# Fitting a minibinder to a DUF4142 domain

A glycine, the one amino acid without a side chain, lay in a loop of the target and left its backbone open to a partner. That loop, a second loop and the adjoining helices formed the site on a DUF4142 domain-containing protein from an unclassified Dysgonomonas. All structures here were computed, and every gain, loss or tie was likewise a calculated estimate, never a measurement.

Target sequence: MKNFLTILSCVILFSCNSQNKVNPEESLTLAYSSALQEQVTLSNKIQQAIAKGDFASFKSDVDTASVRLDRELSKINDLSVPAELNNYKSSAQEAITAFKNMTEIGNQFTQLTVNSTEQEYNDLITSFNELTSSKIPEAIEKVNGQKEKLIK

Starting minibinder, 89 residues: MSFQTLIIEMKNASREEMLEEKDKIVNDIEEKLKATPKEERAELIAKYLKRFDEERDALYDILKQNSSLRFIMVLLSAALEQLEEKYVN

The two are predicted to dock like this:
Amino acid sequence: MKNFLTILSCVILFSCNSQNKVNPEESLTLAYSSALQEQVTLSNKIQQAIAKGDFASFKSDVDTASVRLDRELSKINDLSVPAELNNYKSSAQEAITAFKNMTEIGNQFTQLTVNSTEQEYNDLITSFNELTSSKIPEAIEKVNGQKEKLIK
Amino acid sequence: MSFQTLIIEMKNASREEMLEEKDKIVNDIEEKLKATPKEERAELIAKYLKRFDEERDALYDILKQNSSLRFIMVLLSAALEQLEEKYVN
Repeated sequence: MKNFLTILSCVILFSCNSQNKVNPEESLTLAYSSALQEQVTLSNKIQQAIAKGDFASFKSDVDTASVRLDRELSKINDLSVPAELNNYKSSAQEAITAFKNMTEIGNQFTQLTVNSTEQEYNDLITSFNELTSSKIPEAIEKVNGQKEKLIK
Repeated sequence: MSFQTLIIEMKNASREEMLEEKDKIVNDIEEKLKATPKEERAELIAKYLKRFDEERDALYDILKQNSSLRFIMVLLSAALEQLEEKYVN
């Protein structure tokens, strides 16, 4: 029999309506959901910057997203999970790695200069669109599929 | 001189015409920075950067529809950063 605790507002503890340790599935879902929200936030910021042609102060936004994605990936990497969660954990790790590719594209936008060509700019737009229209949705769908196998 | 004029008047222009107007704007700002005492340049370039941001936001619907003009905005932003680095620091 296991007990939980919960609230992670940092260390709290609690409640003991349920007597459980950290639930690895809940921890995995929470970290993945946080990373997914960060990907949505960063994707929206990149779309707005593209629409204005304005990447001048975007480096900070990219760096913040990169740090937050690394943090959530580390939480998942450090999580010991039962064998039945291995595929869910692996798919979440793959998805967050794909989300980090968006930070690399964002960084490349911040590196455009007065000497950059329109072709270089359009190639970045194409890479961003391929990531958001196929690679990231595909990774998200894989995570959702593994999570659905756990629900019964 | 107005970033808004670039956006509105160049929305149907050729790429070469957009680049020429961008260069005129950058040259005008550079001449004003040169004519401004060194200790006042940071405030002047900050005003130009703020105006640029405000005028881009006001004309978002035009920029949304024109990828070449969005690219010109990227080049203009980079040029203003170069002017700030060269004349303010």

In the starting model, binder Val74 on helix 4 made a backbone-to-backbone hydrogen bond with that glycine, target Gly53. Helix 4 also lay against the second loop, around target Val114. Binder helix 3 flanked target Lys52 and Asp54, while helix 2 reached target Glu118. All changes were made in the binder, each candidate being built on the best design so far and compared with it.

## The two loops and their binder neighbors

The first candidate, Ala78Met, replaced a small helix 4 residue that rested on target Thr113 and Val114. It scored below the starting design and was set aside. No reliable model of the complex emerged, perhaps because the long, nonpolar methionine fitted poorly against the loop.

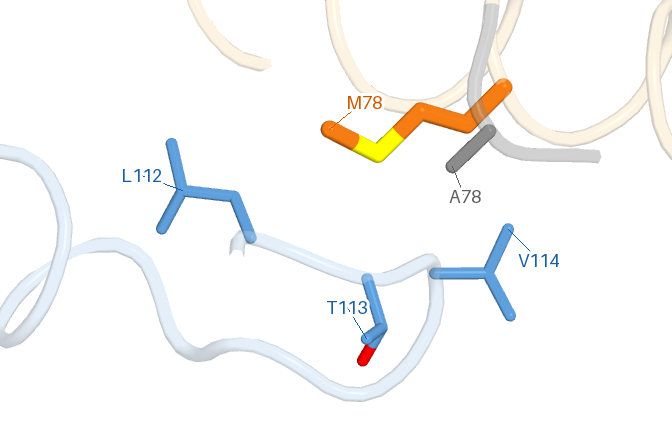
Ala78Met beside target Leu112, Thr113 and Val114, with the old side chain gray, the new one orange and target residues blue. Only one of the repeated predictions is pictured each time, with dashes for its possible hydrogen bonds; some don't hold up in repeat predictions, and the text doesn't count them.

Asp57Glu lengthened a helix 3 residue that formed a salt bridge with target Lys52. The predicted effect was neutral, so aspartate stayed. Glutamate made the same bridge, suggesting that the flexible lysine could accommodate either length.

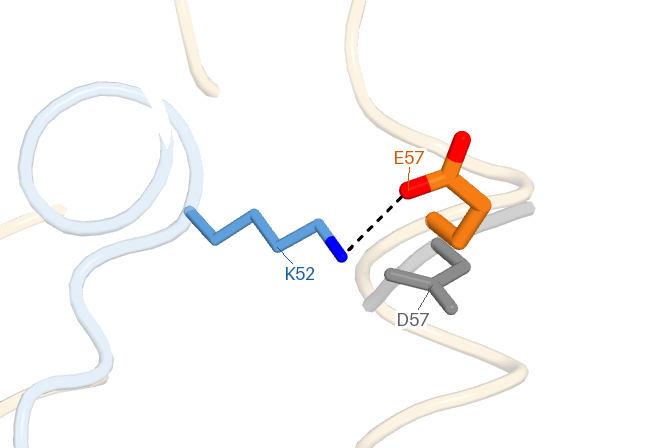
Asp57Glu with target Lys52.

Ala79Lys altered a helix 4 alanine that only grazed target Val114. This candidate scored below the best design so far and was dropped. Its placement on the target was uncertain, but a long, charged side chain may have been an awkward neighbor for the nonpolar valine.

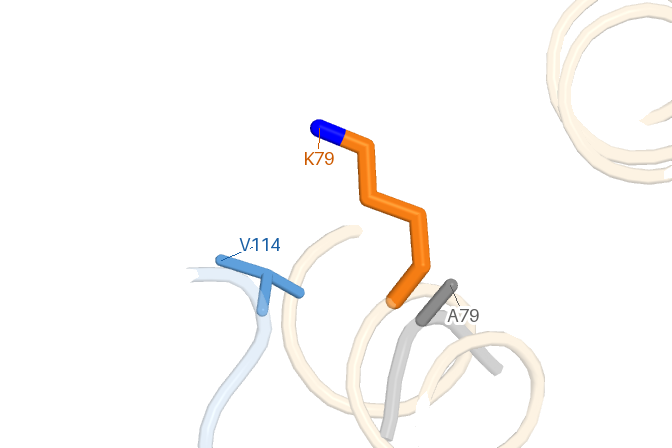
Ala79Lys near target Val114.

Asp53Ser/Ala78Asn changed a helix 3 aspartate lying close to the like charge of target Asp54, together with the alanine on target Thr113 and Val114. The predicted effect was positive, and both changes were carried forward. Binder Ser53 had no steady contact, while Asn78 hydrogen-bonded to the backbone of target Phe109 and Leu112 and leaned on Thr110. Binder Lys22 and Val26 now reached target Val114, and binder Glu81 bonded to the backbone of target Ser57, although binder Arg56 lost a bond to target Gly53 and binder Val74 left target Leu112. Relief of charge repulsion and an amide suited to exposed backbone were both plausible causes, and this candidate could not separate them.

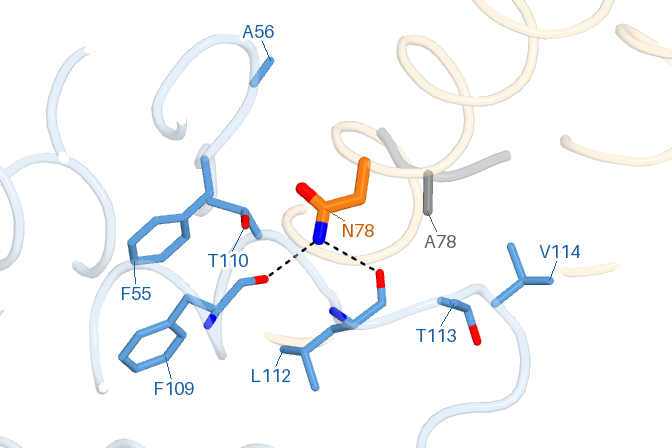
Ala78Asn among target Phe55, Ala56, Phe109, Thr110, Leu112, Thr113 and Val114.

Arg56Lys exchanged one positive residue for another on helix 3, where arginine lay against target Asp54 and formed a salt bridge with it. The candidate scored about level with the best design so far and was not adopted. Lysine kept the bridge, touched target Lys52 and Gly53, and bonded to the glycine's backbone, while binder Ser53 gained a bond to target Lys52. The extra contacts brought no evident advantage, so the shared charge may have mattered more.

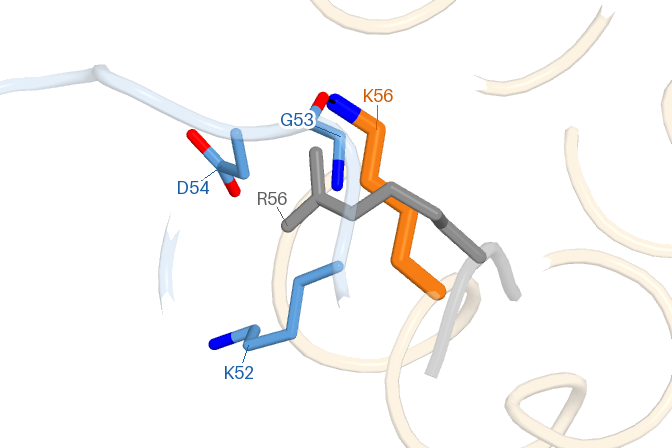
Arg56Lys with target Lys52, Gly53 and Asp54.

## The approaches to target Ala51 and Glu118

Arg70Lys made the same exchange on helix 4, where arginine rested on target Ala51. Here the predicted effect was strongly negative, and arginine was retained. The complex could not be modelled with confidence. Since the charge was unchanged, arginine's broad, flat guanidinium group probably mattered; in the starting model this residue had also bonded to the backbone of target Ile50.

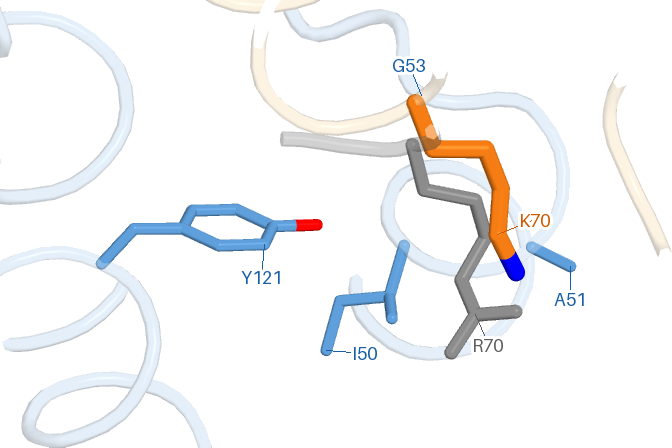
Arg70Lys near target Ile50, Ala51, Gly53 and Tyr121.

Ala13Met/Lys32Glu/Tyr60Ala combined changes at a loop position and a helix 2 position, neither in steady contact, with removal of a helix 3 ring that lay on target Ala51. The predicted effect was neutral, and the set was not kept. None of the new residues held a contact. Either the tyrosine was dispensable or the changes offset one another.

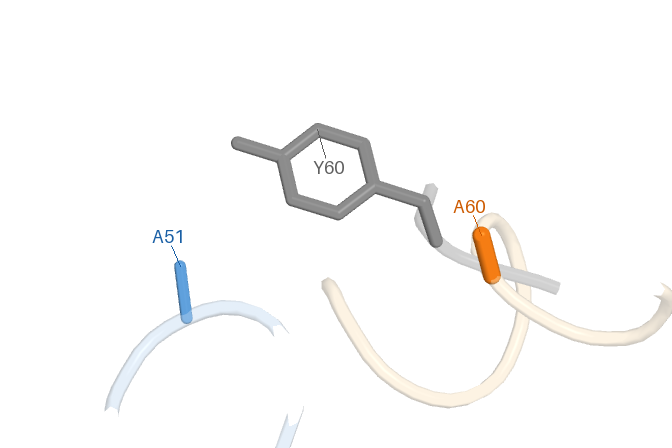
Tyr60Ala beside target Ala51.

Arg15His/Arg70His replaced the helix 2 arginine that formed a salt bridge with target Glu118 and the helix 4 arginine on target Ala51. It scored far below the best design so far and was discarded. Binder His15 lost touch with the target, while His70 stayed on Ala51 and bonded to its backbone. Binder Lys22, Val26 and Leu75 all left target Val114; binder Phe52 met target Asp54, and binder Arg56 pressed against the like charge of target Lys52. The shorter side chains may have let the binder shift, though neither change could be blamed alone.

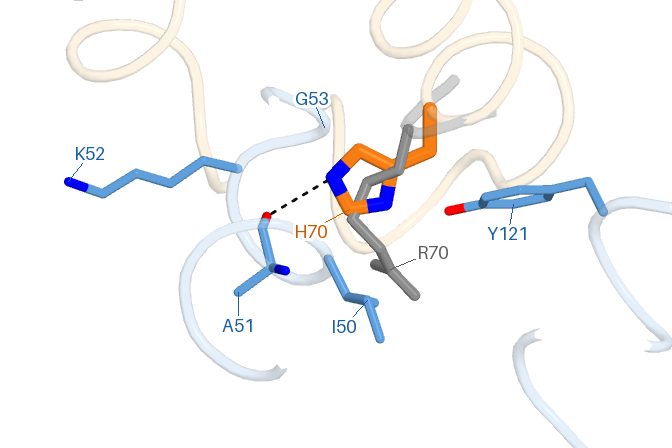
Arg70His near target Ile50, Ala51, Lys52, Gly53 and Tyr121.

## The contact face of helix 4

Glu81Ile altered a residue that rested on target Ala56 and hydrogen-bonded to both the backbone and side chain of target Ser57. The predicted effect was strongly negative, so glutamate remained. No dependable arrangement of the two chains was found. Isoleucine's side chain cannot form hydrogen bonds, which likely left this polar patch without its partner.

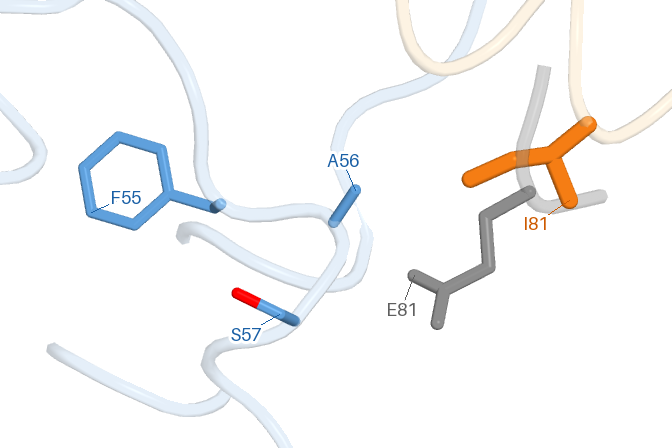
Glu81Ile with target Phe55, Ala56 and Ser57.

Phe71His swapped the ring lying across target Thr117, Glu118 and Tyr121 for a smaller, more polar one. The candidate scored far below the best design so far and went no further. Its position on the target was unresolved, but the result suggested that this helical surface needed a broad, hydrophobic ring.

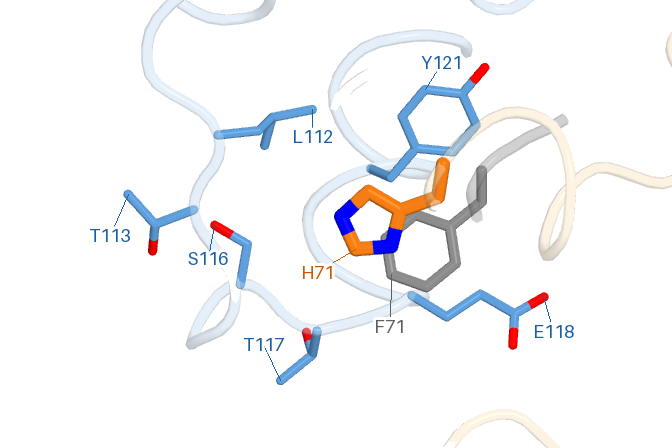
Phe71His among target Leu112, Thr113, Ser116, Thr117, Glu118 and Tyr121.

## The flanking helices 2 and 3

Tyr60Ala was next made alone, again removing the ring on target Ala51. It scored above the best design so far and took its place. Alanine made no steady contact, so the contacts did not explain the gain; its strong helix preference may have helped. The earlier tie now suggested that Ala13Met, Lys32Glu or both had masked a benefit.

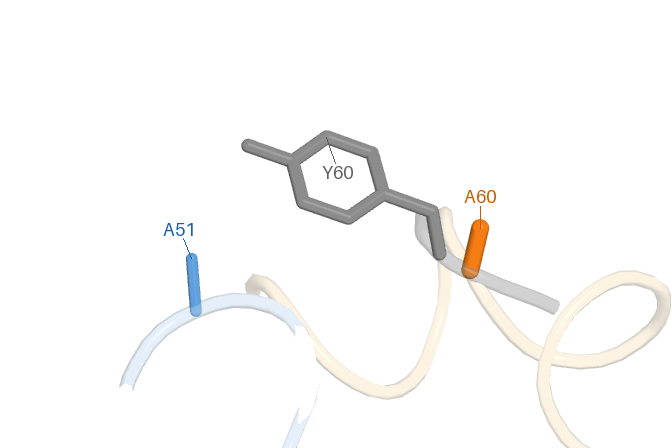
Tyr60Ala next to target Ala51.

Arg15Gln/Met18Arg/Arg56Lys changed the arginine paired with target Glu118, a helix 2 methionine without steady contact, and the arginine that touched target Lys52 and paired with Asp54. The predicted effect was strongly positive, and all three changes were kept. Binder Gln15 hydrogen-bonded to target Glu118, and Arg18 made no steady contact. Binder Lys56 preserved the salt bridge and added a bond to the backbone of target Gly53. Meanwhile, binder Val74 left target Tyr121 and binder Ser77 lost a bond to target Asp54. Arg56Lys alone had been neutral in an earlier design, hinting that the helix 2 changes or the combination mattered.

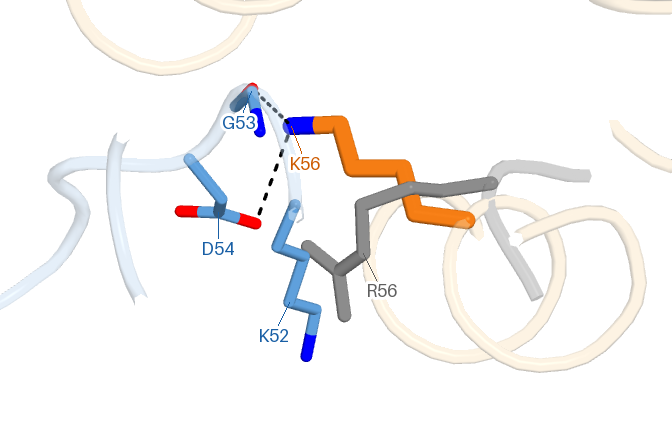
Arg56Lys beside target Lys52, Gly53 and Asp54.

## The loop around target Val114

Lys56Arg/Asn78Lys/Gln82Glu replaced the lysine on target Lys52, Gly53 and Asp54, along with two helix 4 amides. Binder Asn78 had bonded to the backbone of target Phe109, Thr110 and Leu112, and Gln82 to that of Leu112. The candidate scored far below the best design so far and was rejected. Binder Arg56 kept the salt bridge but not the glycine bond, Lys78 kept only the Thr110 bond while lying on Leu112 and Thr113, and Glu82 merely rested on Val114. Binder Lys22, Val26 and Leu75 also lost contacts with this loop. A charged glutamate cannot donate a hydrogen bond as glutamine can, so disrupted backbone bonding was a plausible cause, though no change was isolated.

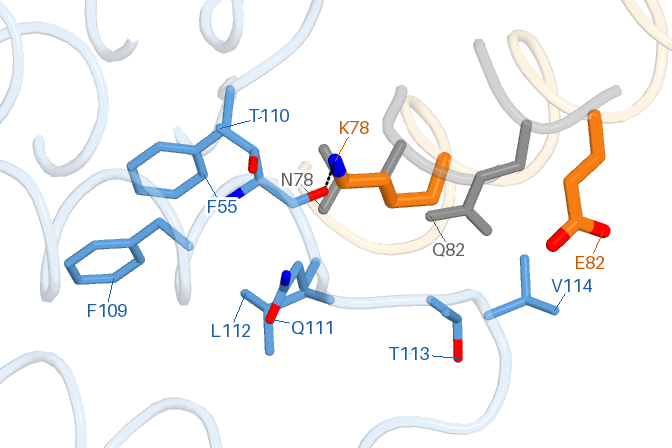
Asn78Lys and Gln82Glu with target Phe55 and the stretch from Phe109 to Val114.

Asp23Asn removed the charge from a helix 2 residue that just brushed target Val114. The predicted effect was strongly negative, and aspartate was retained. Asparagine brushed the valine similarly, yet binder Lys22, Val26 and Leu75 all lost contact with it. The aspartate may have helped position its neighbors, something its own slight contact did not reveal.

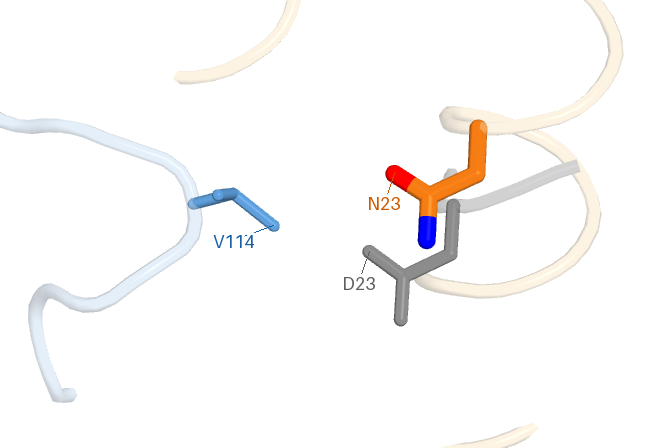
Asp23Asn near target Val114.

## The glycine loop and its surroundings

Gln15Met/Leu49Tyr/Leu63Phe changed the glutamine bonded to target Glu118 and two helix 3 leucines, with Leu49 skimming target Ala56 and Leu63 skimming target Ala51 and Lys52. It scored far below the best design so far and was abandoned. Binder Met15 scarcely reached the glutamate, and Tyr49 had no steady contact. Binder Phe63 settled on target Lys52 and Ser77 on target Asp54, but binder Lys56 lost its bond to target Gly53. Lost hydrogen bonds or crowding by the rings could have been responsible.

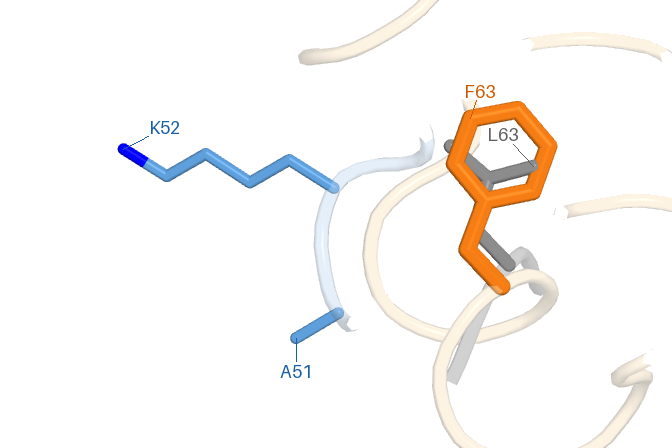
Leu63Phe with target Ala51 and Lys52.

Lys56Arg/Val74Ala/Asn78Gln altered the lysine paired with target Asp54, the valine lying on target Gly53 and Phe55, and the asparagine bonded to the backbone around target Thr110. The predicted effect was strongly negative, so none was kept. No trustworthy complex was obtained. Alanine may have left a gap and glutamine may have overreached, but their separate effects were unknown.

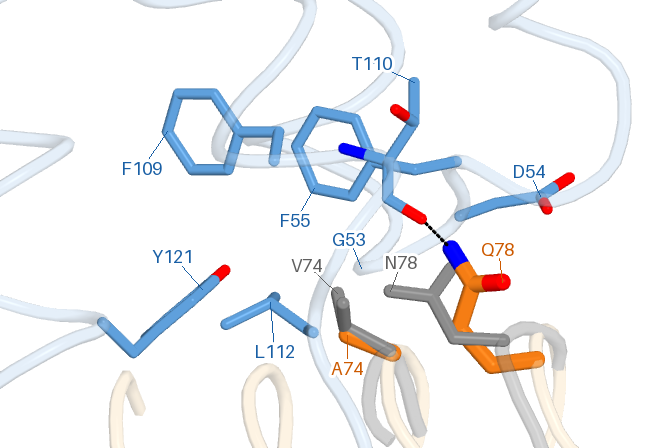
Val74Ala and Asn78Gln among target Gly53, Asp54, Phe55, Phe109, Thr110, Leu112 and Tyr121.

Arg51Glu reversed the charge of a helix 3 residue with no steady target contact. The candidate scored above the best design so far and replaced it. Glutamate made no steady contact either, leaving the gain unexplained by the interface; an effect on the binder's own charge balance was possible.

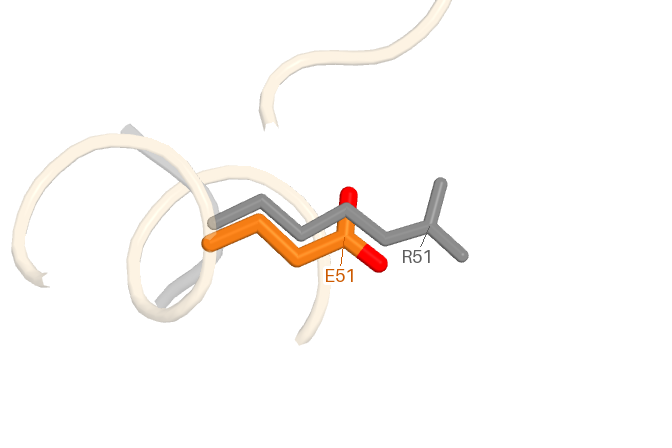
Arg51Glu, with no target residue close enough to be drawn.

## What the target wanted from a binder

The best design overall carried Arg15Gln/Met18Arg/Arg51Glu/Asp53Ser/Arg56Lys/Tyr60Ala/Ala78Asn. It scored far above the start, and its interface was predicted with confidence.

Final sequence: MSFQTLIIEMKNASQEERLEEKDKIVNDIEEKLKATPKEERAELIAKYLKEFSEEKDALADILKQNSSLRFIMVLLSNALEQLEEKYVN

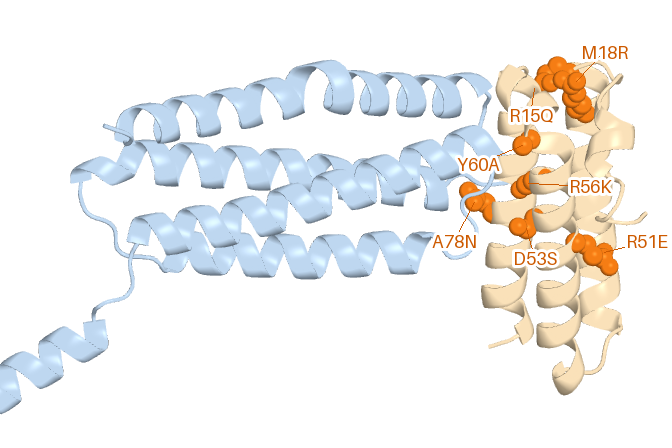
The final complex, with the target pale blue, the binder pale orange and side chains that differ from the start as orange spheres.

The predictions favored an interface carried by binder helix 4. Single changes supported arginine at position 70 beside target Ile50 and Ala51, phenylalanine at 71 against target Thr117, Glu118 and Tyr121, and glutamate at 81 facing target Ser57. The models also placed binder Val74 on target Gly53 and Phe55, with the amides of binder Asn78 and Gln82 bonding to the backbone around target Leu112, although these three were never isolated in a final-state comparison.

On the flanks, the predictions favored a positive residue at binder position 56 for target Asp54, either acid at 57 for target Lys52, and small residues at 53 and 60. Binder Gln15 served target Glu118, while binder Lys22, Val26 and Leu75 held target Val114. Away from direct contact, Asp23 and Glu51 were preferred in the binder.

The predictions argued against long side chains at binder positions 78 and 79, against lysine at 70, histidine at 71 or isoleucine at 81, and against neutralizing Asp23. Even a chemically conservative exchange could carry a large predicted cost at this site.